User: The target is a rubrerythrin family protein from a Candidatus Lokiarchaeota archaeon.

Target sequence: MSVVIENLKEALNGESNAKRKYELYAEKAMEENHPEIAHLFKAVSFAESIHIKNHTRALSLLIDSEANLDEFVHVDEVALREKIGDTVSNLEDAIEGETYETKQMYKQFEKNAKSLGNEVAELSFSLARDAEEVHADLFSTYSKHLTKGKSIAKRKIYVCKICGNVEFEEPPENCPVCDHSKTFFEEIDTPN

Starting nanobody, numbered sequentially: EVQLVESGGGLVQPGGSLRLSCTTSTSISTFNIIGWYRQAPGKQRELVASITSSGRLNYADSMKGRFTISRDNARNTVFLEMNNLTTEDTAVYYCNAKYLSPGFTVTNYWGQGTQVTVSS

The predicted pose of the binder on its target:
């Protein structure tokens, strides 16, 4: 079994857990009257679904069949809910996770795919890696505002459907991560 | 049609330096990854260095500290600065660009290559 298959399965499990975790963090942020932070969590959760889509396609091509995520992705809802803290601590957790993904996990997975000539997986990991760096920066900015008691501006949030990059207010003509047209940005509705 | 044109190869003594250039016929930022591969006689082609559309750099472990990749978006050019060259660096150096379509299809573009020869 190729190490790239193992890397894709590990990434899919991690992204699926992160997606659900950020949905729960958004709920907690709303309960704590932090709607702008909840909005960011919702947007990044959507971005994780883009990474899941890309990794699933890369895996399906590599195994020459439709990947069945139920066989290796395990999202433990009870365990996730038990670990939810206050919004300050949830932001810190999100920063740590996105930073690990950018600096360690995806760096290694991209290297493996490149050395083995699996270009679809290489690009799937590369795009996720660059998008996760943006996510970490945004979470860090919001965390600093929250901990210093500064208000967080209400903003439109857009996510690139190709790579998962996050932009505020007006997406640029081309995505700075993947360079695709601004028409691939989707606006993420504020949470209820 | 996308075209990649390399230049800057040649003969150099051990310890010397070269700068390779790759000019693209389209905007260089269009490519998700652009960079340099090399192939020595009798060996498989290997990555040297690459840069993503976002500007993130990647180096093969054996090239770190001696080679530097950079790009100039205004001139649609990617550069490879090669320092402290040894005979093991003798190879044909190829520019490569990877484009990922919205439909998740990868297209590779290759230049014709430029010869680098390190010999005393």
């Amino acid at each position: 079994m190729s190490v790239v298959i193992e890397n894709l399965k590990e990434a899919l499990n991690g992204e699926s857990n992160a997606k659900r975790k950020y949905e729960l963090y958004a709920e907690k942020a709303m309960e704590e009257n932090h709607p702008e932070i909840a909005h960011l969590f919702k947007a990044v959760s959507f971005a994780e679904s883009i990474h899941i889509k890309n990794h699933t396609r890369a895996l399906s091509l590599l195994i020459d069949s439709e990947a069945n995520l139920d066989e290796f992705v395990h999202v433990d809802e009870v365990a996730l809910r038990e670990k939810i803290g206050d919004t300050v601590s949830n932001l810190e957790d999100a920063i740590e996770g996105e930073t690990y993904e950018t600096k360690q996990m995806y760096k290694q997975f991209e290297k493996n795919a490149k050395s083995l000539g699996n270009e679809v997986a290489e690009l799937s990991f590369s795009l996720a890696r660059d998008a996760e760096e943006v996510h970490a920066d945004l979470f860090s900015t919001y965390s600093k505002h929250l901990t210093k008691g500064k208000s967080i501006a209400k903003r439109k949030i857009y996510v690139c459907k190709i790579c998962g990059n996050v932009e505020f207010e007006e997406p640029p003509e081309n995505c700075p991560v993947c360079d695709h047209s601004k028409t691939f940005f989707e606006e993420i509705d504020t949470p209820n | 049609e996308v075209q990649l044109v390399e230049s800057g190869g040649g003969l150099v003594q051990p310890g010397g330096s070269l700068r390779l250039s790759c000019t693209t016929s389209t905007s260089i930022s269009t490519f998700n990854i652009i960079g340099w591969y090399r192939q020595a006689p009798g060996k498989q082609r290997e990555l040297v260095a690459s840069i993503t559309s976002s500007g993130r750099l990647n180096y093969a472990d054996s090239m770190k500290g001696r080679f530097t990749i950079s790009r100039d978006n205004a001139r649609n050019t990617v550069f490879l600065e090669m320092n402290n060259l040894t005979t093991e660096d003798t190879a044909v150096y190829y520019c490569n660009a990877k484009y990922l379509s919205p439909g998740f299809t990868v297209t590779n573009y290759w230049g014709q290559g430029t010869q680098v020869t390190v010999s005393s």

All structures and binding effects here are model predictions, so experiments might show something different.

The binder's Lys98, in CDR3, forms a salt bridge with the target's Glu119. Tell me whether lysine 98 to glutamate leaves predicted binding better or worse.

Advisor: Far worse, with no reliable pose. The mutation probably turns attraction into repulsion beside the target's Glu119 and Glu122.

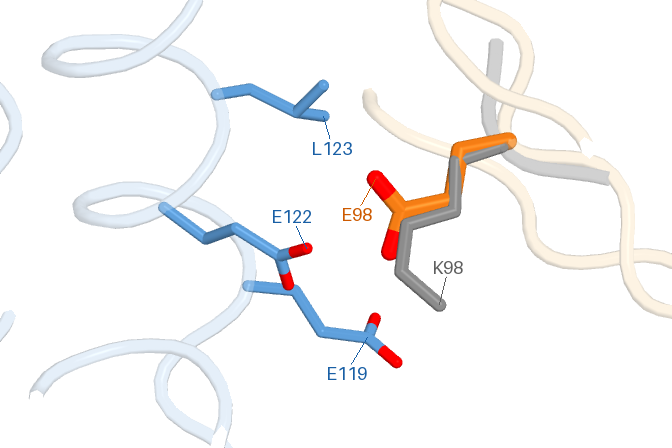
Lysine 98 to glutamate, overlaid on the earlier pose by target Glu119 and Glu122, with the old side chain gray, the new orange and target residues blue. The close-ups each come from a single predicted structure, whose polar contacts are dashed; the discussion ignores those that don't recur across predictions.

User: The binder's Ser53, in CDR2, hydrogen-bonds to the backbone of target Val177. How is modelled binding affected by serine 53 to arginine?

Advisor: Positively, so this becomes the baseline. Arg53 keeps that bond, adds one to the target's Pro176 backbone, lies along the same loop and pairs with Asp179. Its reach and charge may outweigh the contacts lost by binder Asn32 and Asp61.

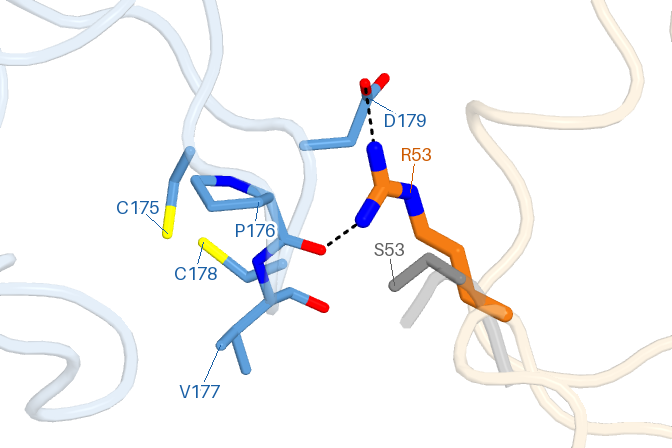
Serine 53 to arginine, beside the target loop from Cys175 to Asp179.

User: The binder's Leu100, in CDR3, rests against target Leu123 and Leu127, and its backbone bonds to His180. With leucine 100 to isoleucine, would predicted binding suffer?

Advisor: Yes, severely, and no convincing pose emerges. Isoleucine is equally large and hydrophobic, so its different shape may be the trouble.

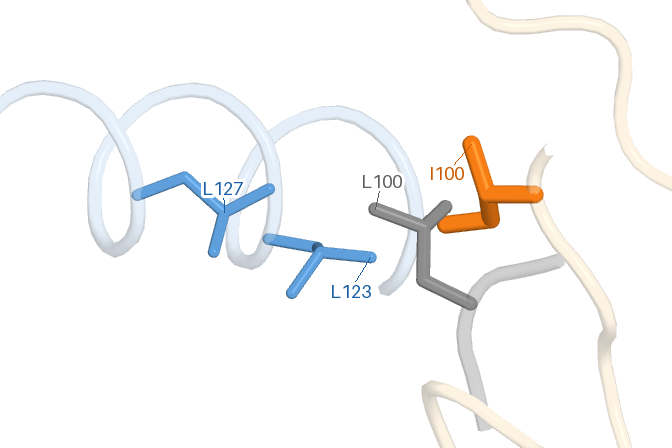
Leucine 100 to isoleucine, near target Leu123 and Leu127.

User: At the same spot, does the leucine 100 to asparagine mutant outperform the baseline in predicted binding?

Advisor: No, it underperforms badly, and its placement is uncertain. A polar amide is probably a poor neighbor for the target's leucines.

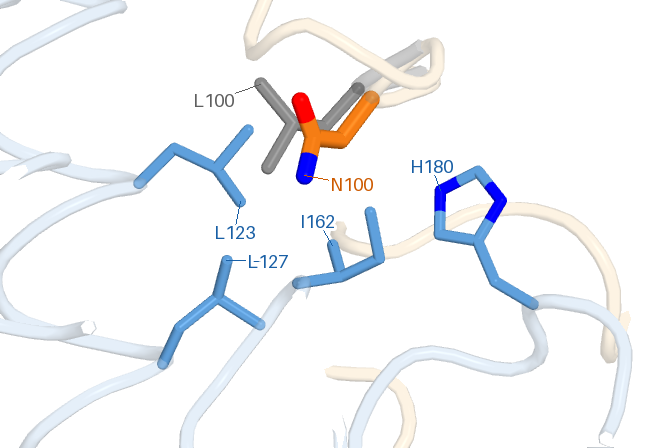
Leucine 100 to asparagine, among target Leu123, Leu127, Ile162 and His180.

User: The binder's Ser54, in CDR2, hydrogen-bonds to target Asp130. Does serine 54 to histidine impair modelled binding?

Advisor: Yes, heavily, leaving no dependable pose. The ring may be too bulky for the space between the target's Asp130 and its loop at Pro176.

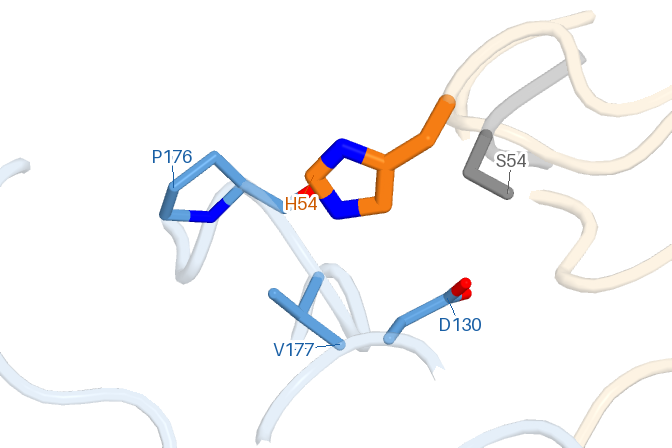
Serine 54 to histidine, near target Asp130, Pro176 and Val177.

User: The binder's Arg56, in CDR2, forms salt bridges with target Glu110 and Asp130, hydrogen-bonds to Ser126 and lies against the like-charged Arg129. Is arginine 56 to leucine predicted to bind better or worse?

Advisor: Far worse, without a credible pose. Leucine offers neither charge nor side-chain hydrogen bonds, so it likely leaves the target's acids without a partner.

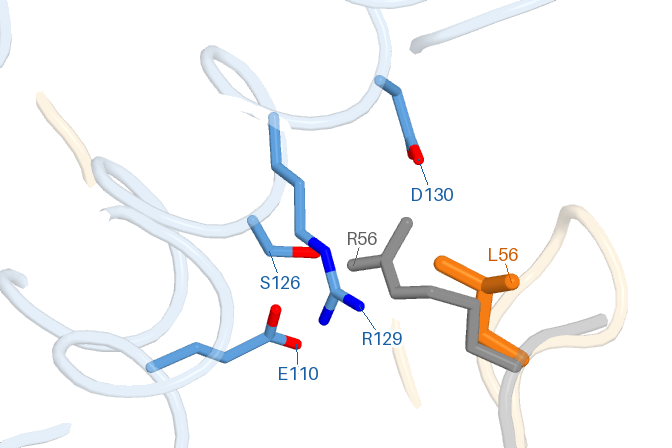
Arginine 56 to leucine, overlaid on the earlier pose by target Glu110, Ser126, Arg129 and Asp130.

User: Back to the binder's Leu100, against target Leu123 and Leu127. How does leucine 100 to valine affect predicted binding?

Advisor: Positively, making this the baseline. Val100 keeps the backbone bond to target His180 and packs less itself, while binder Phe104 now reaches target Leu127. Perhaps a smaller nonpolar residue lets CDR3 settle in a way isoleucine and asparagine cannot.

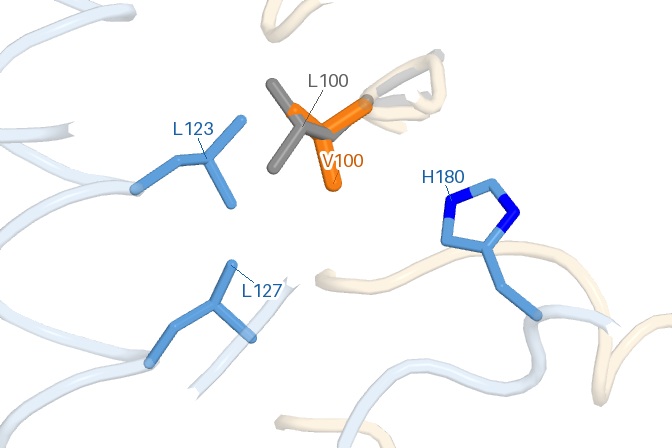
Leucine 100 to valine, with target Leu123, Leu127 and His180.

User: The binder's Asn58, in CDR2, leans on target Lys114. With asparagine 58 to aspartate, would modelled binding suffer?

Advisor: No, it would improve, and the mutation is carried forward. Asp58 still touches target Lys114, and its negative charge plausibly suits that neighbor, though no salt bridge appears. Elsewhere, binder Phe104 gains contact with target Leu123, and binder Thr105 bonds to target Arg57.

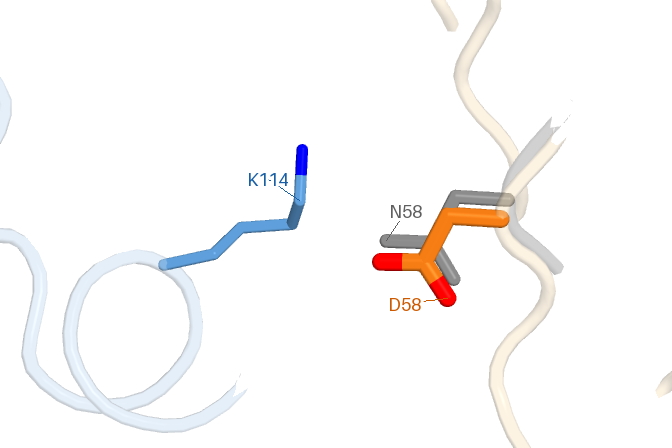
Asparagine 58 to aspartate, next to target Lys114.

User: The binder's Arg56 still links target Glu110, Ser126 and Asp130. Is the arginine 56 to tyrosine mutant expected to outperform the baseline?

Advisor: No, it falls far short. The nanobody takes a different pose, with Tyr56 against target Lys107 and Gln108. Although tyrosine can hydrogen-bond, it apparently cannot replace the charge that anchors the original arrangement.

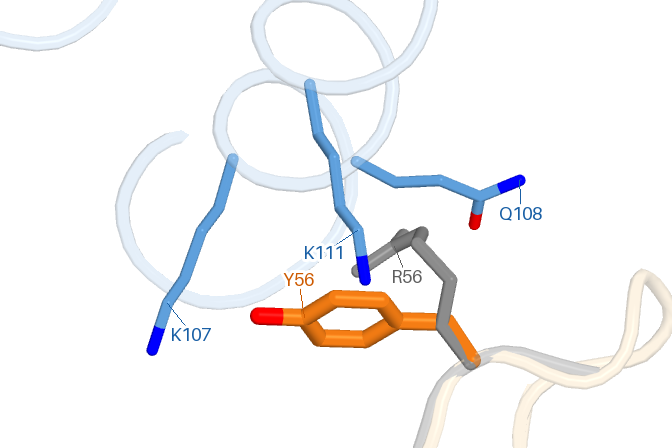
Arginine 56 to tyrosine, with the old binder laid onto the new pose near target Lys107, Gln108 and Lys111.

User: The binder's Phe104, in CDR3, nestles among target Asn54, Val120, Leu123, Ser124 and Leu127, and its backbone bonds to Arg57. Does phenylalanine 104 to glutamine impair predicted binding?

Advisor: Yes, drastically, and no trustworthy pose remains. A flexible polar side chain probably cannot fill this largely hydrophobic pocket as the ring does.

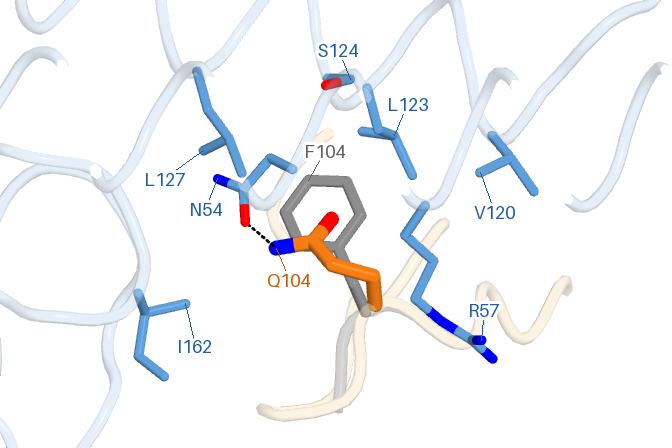
Phenylalanine 104 to glutamine, among target Asn54, Val120, Leu123, Ser124 and Leu127.

User: In the binder, CDR1's Thr30 grazes target Asp179, Lys98 lies against target Glu119, Glu122 and Leu123, and CDR3's Asn108 hydrogen-bonds to Glu119. Tell me whether combining threonine 30 to lysine, lysine 98 to histidine and asparagine 108 to lysine leaves predicted binding better or worse.

Advisor: Much worse. Lys30 stays peripheral, His98 touches only target Glu119, and Lys108 forms a salt bridge with that glutamate. Binder Tyr99 and Thr105 also lose contacts. Losing the lysine at 98 may matter, but no single mutation can be blamed.

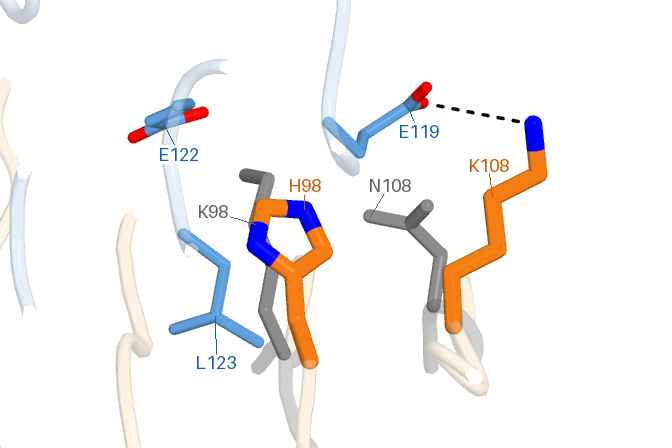
Lysine 98 to histidine and asparagine 108 to lysine, by target Glu119, Glu122 and Leu123.

User: The baseline keeps Asn108 and its hydrogen bond to target Glu119. How is computed binding affected by asparagine 108 to serine?

Advisor: Positively, giving a new baseline. Ser108 holds the same bond with a shorter side chain. Binder Asp58 leaves target Lys114 to pair with Arg129, albeit near the like-charged Glu110, and binder Asp61 regains its salt bridge to target Lys111. A subtle repositioning may explain the gain, though some CDR3 packing is lost.

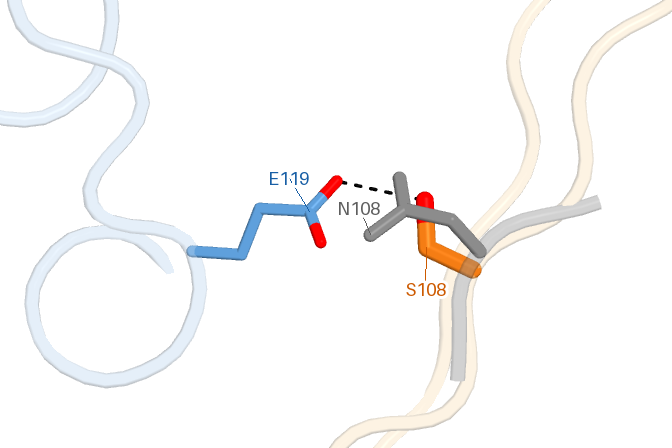
Asparagine 108 to serine, beside target Glu119.

User: The binder's Ile33, in CDR1, touches target Glu122 and Leu123, its Arg56 bridges target Glu110 and Asp130, and its Val100 backbone bonds to target His180. With isoleucine 33 to leucine, arginine 56 to isoleucine and valine 100 to leucine together, would predicted binding suffer?

Advisor: Yes, greatly, with no settled pose. Removing Arg56 is the likeliest cause given the earlier mutants there, but the effects cannot be separated.

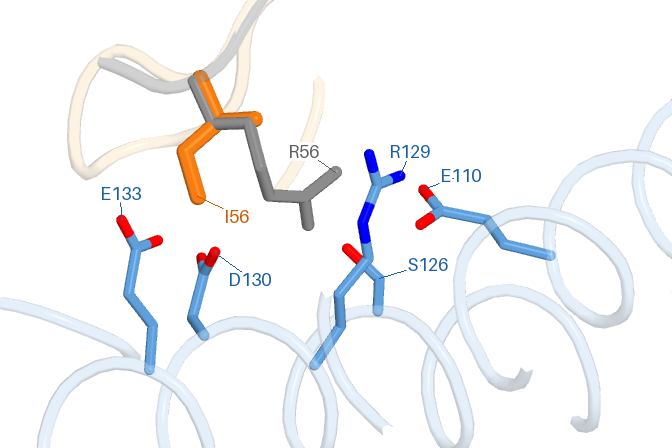
Arginine 56 to isoleucine, overlaid on the earlier pose by target Glu110, Ser126, Arg129 and Asp130.

User: The binder's Thr30 only brushes target Asp179. Does the threonine 30 to isoleucine mutant outperform the baseline in modelled binding?

Advisor: No, they perform about alike, so threonine stays. Ile30 is just as marginal a contact, which suggests this edge position contributes little.

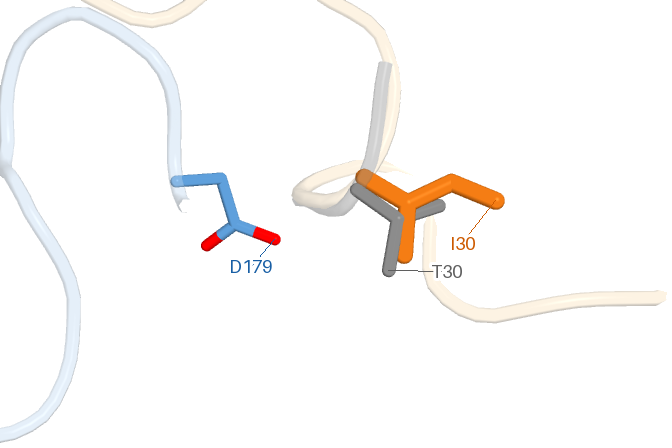
Threonine 30 to isoleucine, near target Asp179.

User: The binder's Lys98 now forms salt bridges with target Glu119 and Glu122 and touches Leu123. Does lysine 98 to arginine impair predicted binding?

Advisor: Yes, sharply. Arg98 pairs with target Glu122 but merely touches Glu119 and leaves Leu123. Binder Asp58, Phe104 and Val106 lose contacts too. Positive charge alone seems insufficient, and arginine's broader tip may fit poorly.

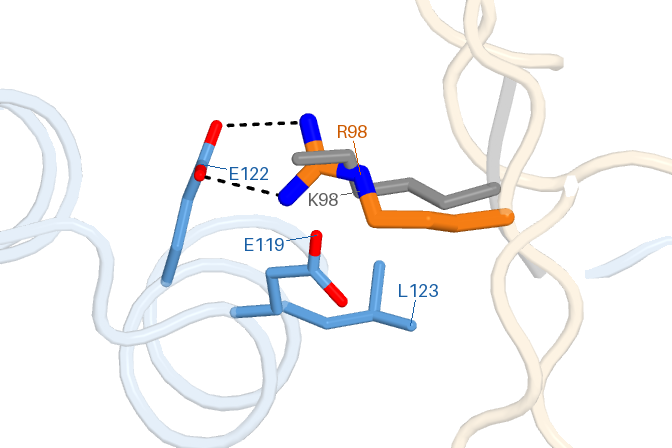
Lysine 98 to arginine, with target Glu119, Glu122 and Leu123.

User: The binder's Arg56 remains paired with target Glu110 and Asp130. Does arginine 56 to glutamate leave modelled binding better or worse?

Advisor: Far worse. The nanobody docks differently, with Glu56 touching target Gln108. The acids that attract arginine presumably repel glutamate.

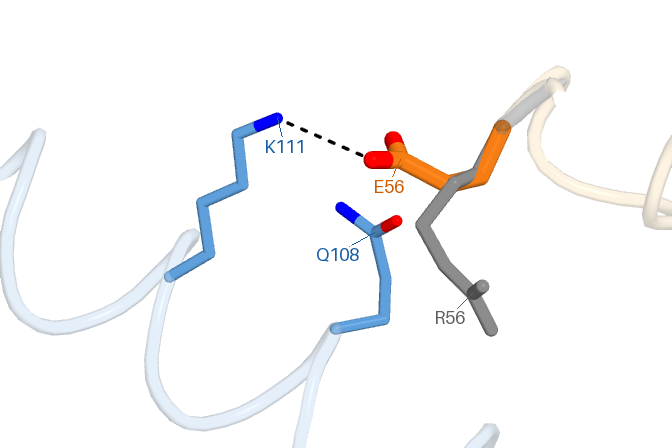
Arginine 56 to glutamate, with the old binder laid onto the new pose near target Gln108 and Lys111.

User: The binder's Arg53 rests on target Pro176 and pairs with Asp179. How is predicted binding affected by the reversal, arginine 53 to serine?

Advisor: It isn't, really, and the baseline keeps arginine. Ser53 recovers its bond to the target's Val177 backbone. Binder Tyr99, Val100 and Thr105 regain contacts, while Lys98 loses its salt bridge to target Glu119. Arginine's earlier advantage seems to depend on the surrounding sequence.

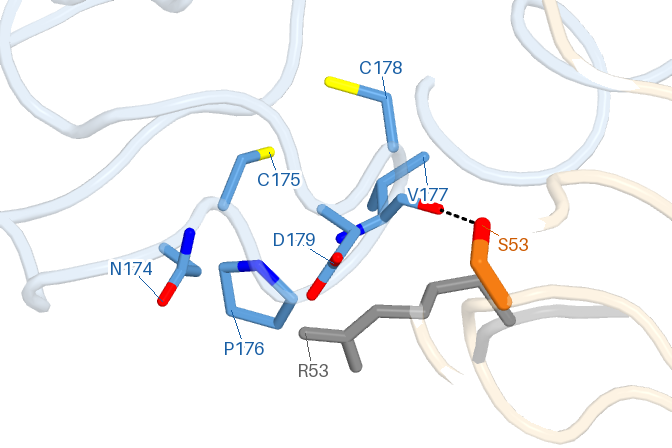
Arginine 53 to serine, along the target loop from Asn174 to Asp179.

User: The binder's Ser54 hydrogen-bonds to target Asp130, while in CDR3 its Tyr99 and Gly103 skim target Leu123 and Arg57, respectively. With serine 54 to alanine, tyrosine 99 to arginine and glycine 103 to glutamate, would predicted binding suffer?

Advisor: No, it would improve, so these mutations join the baseline. Ala54 sits against target Asp130, and binder Thr52 takes over the hydrogen bond. Arg99 makes no lasting contact, Glu103 bonds through its backbone to target Arg57, and Lys98 loses its salt bridge to target Glu119. Alanine may fit where histidine seems too large, but none of these mutations can take individual credit.

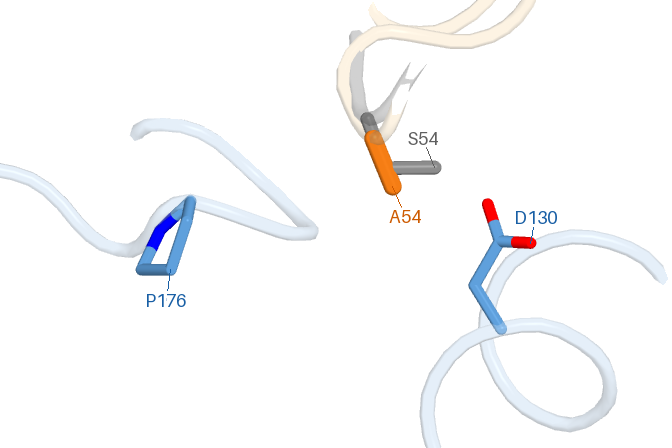
Serine 54 to alanine, beside target Asp130 and Pro176.

User: Which design is best overall, and what does this target want from a binder?

Advisor: That last mutant is best, with a confidently modelled interface and far better predicted binding than the start. It carries Arg53, Ala54, Asp58, Arg99, Val100, Glu103 and Ser108.

Final sequence: EVQLVESGGGLVQPGGSLRLSCTTSTSISTFNIIGWYRQAPGKQRELVASITRAGRLDYADSMKGRFTISRDNARNTVFLEMNNLTTEDTAVYYCNAKRVSPEFTVTSYWGQGTQVTVSS

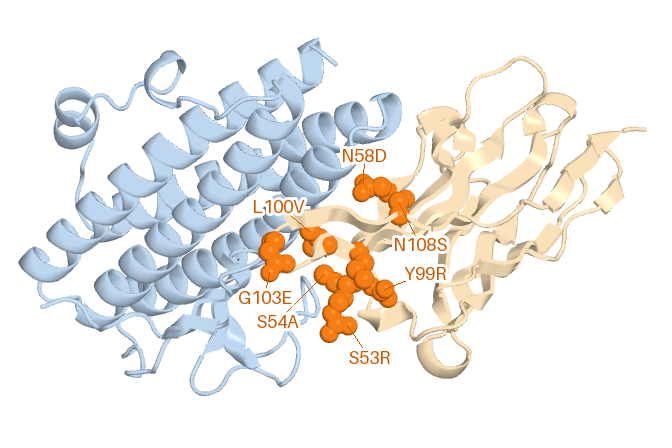
The final complex, with the target pale blue, the binder pale orange and side chains that differ from the start as orange spheres.

The predictions favor a hydrophobic center flanked by positive charges. The binder's Phe104 supplies a ring for the pocket around target Leu123 and Leu127, with binder Ile33 and Val106 also covering Leu123. Binder position 56 calls for arginine to bridge target Glu110 and Asp130, and position 98 for lysine beside target Glu119 and Glu122.

Around these anchors, they favor compact binder residues: valine at 100, whose backbone bonds to target His180, serine at 108, and alanine or serine at 54. Aspartate suits 58, near target Lys114 and Arg129. Position 53 accepts arginine or serine, and 30 accepts threonine or isoleucine.

They disfavor replacing Arg56, putting glutamine at 104, bulk at 54 or an acid at 98. Even conservative swaps, such as arginine at 98 or isoleucine at 100, are predicted to cost a great deal.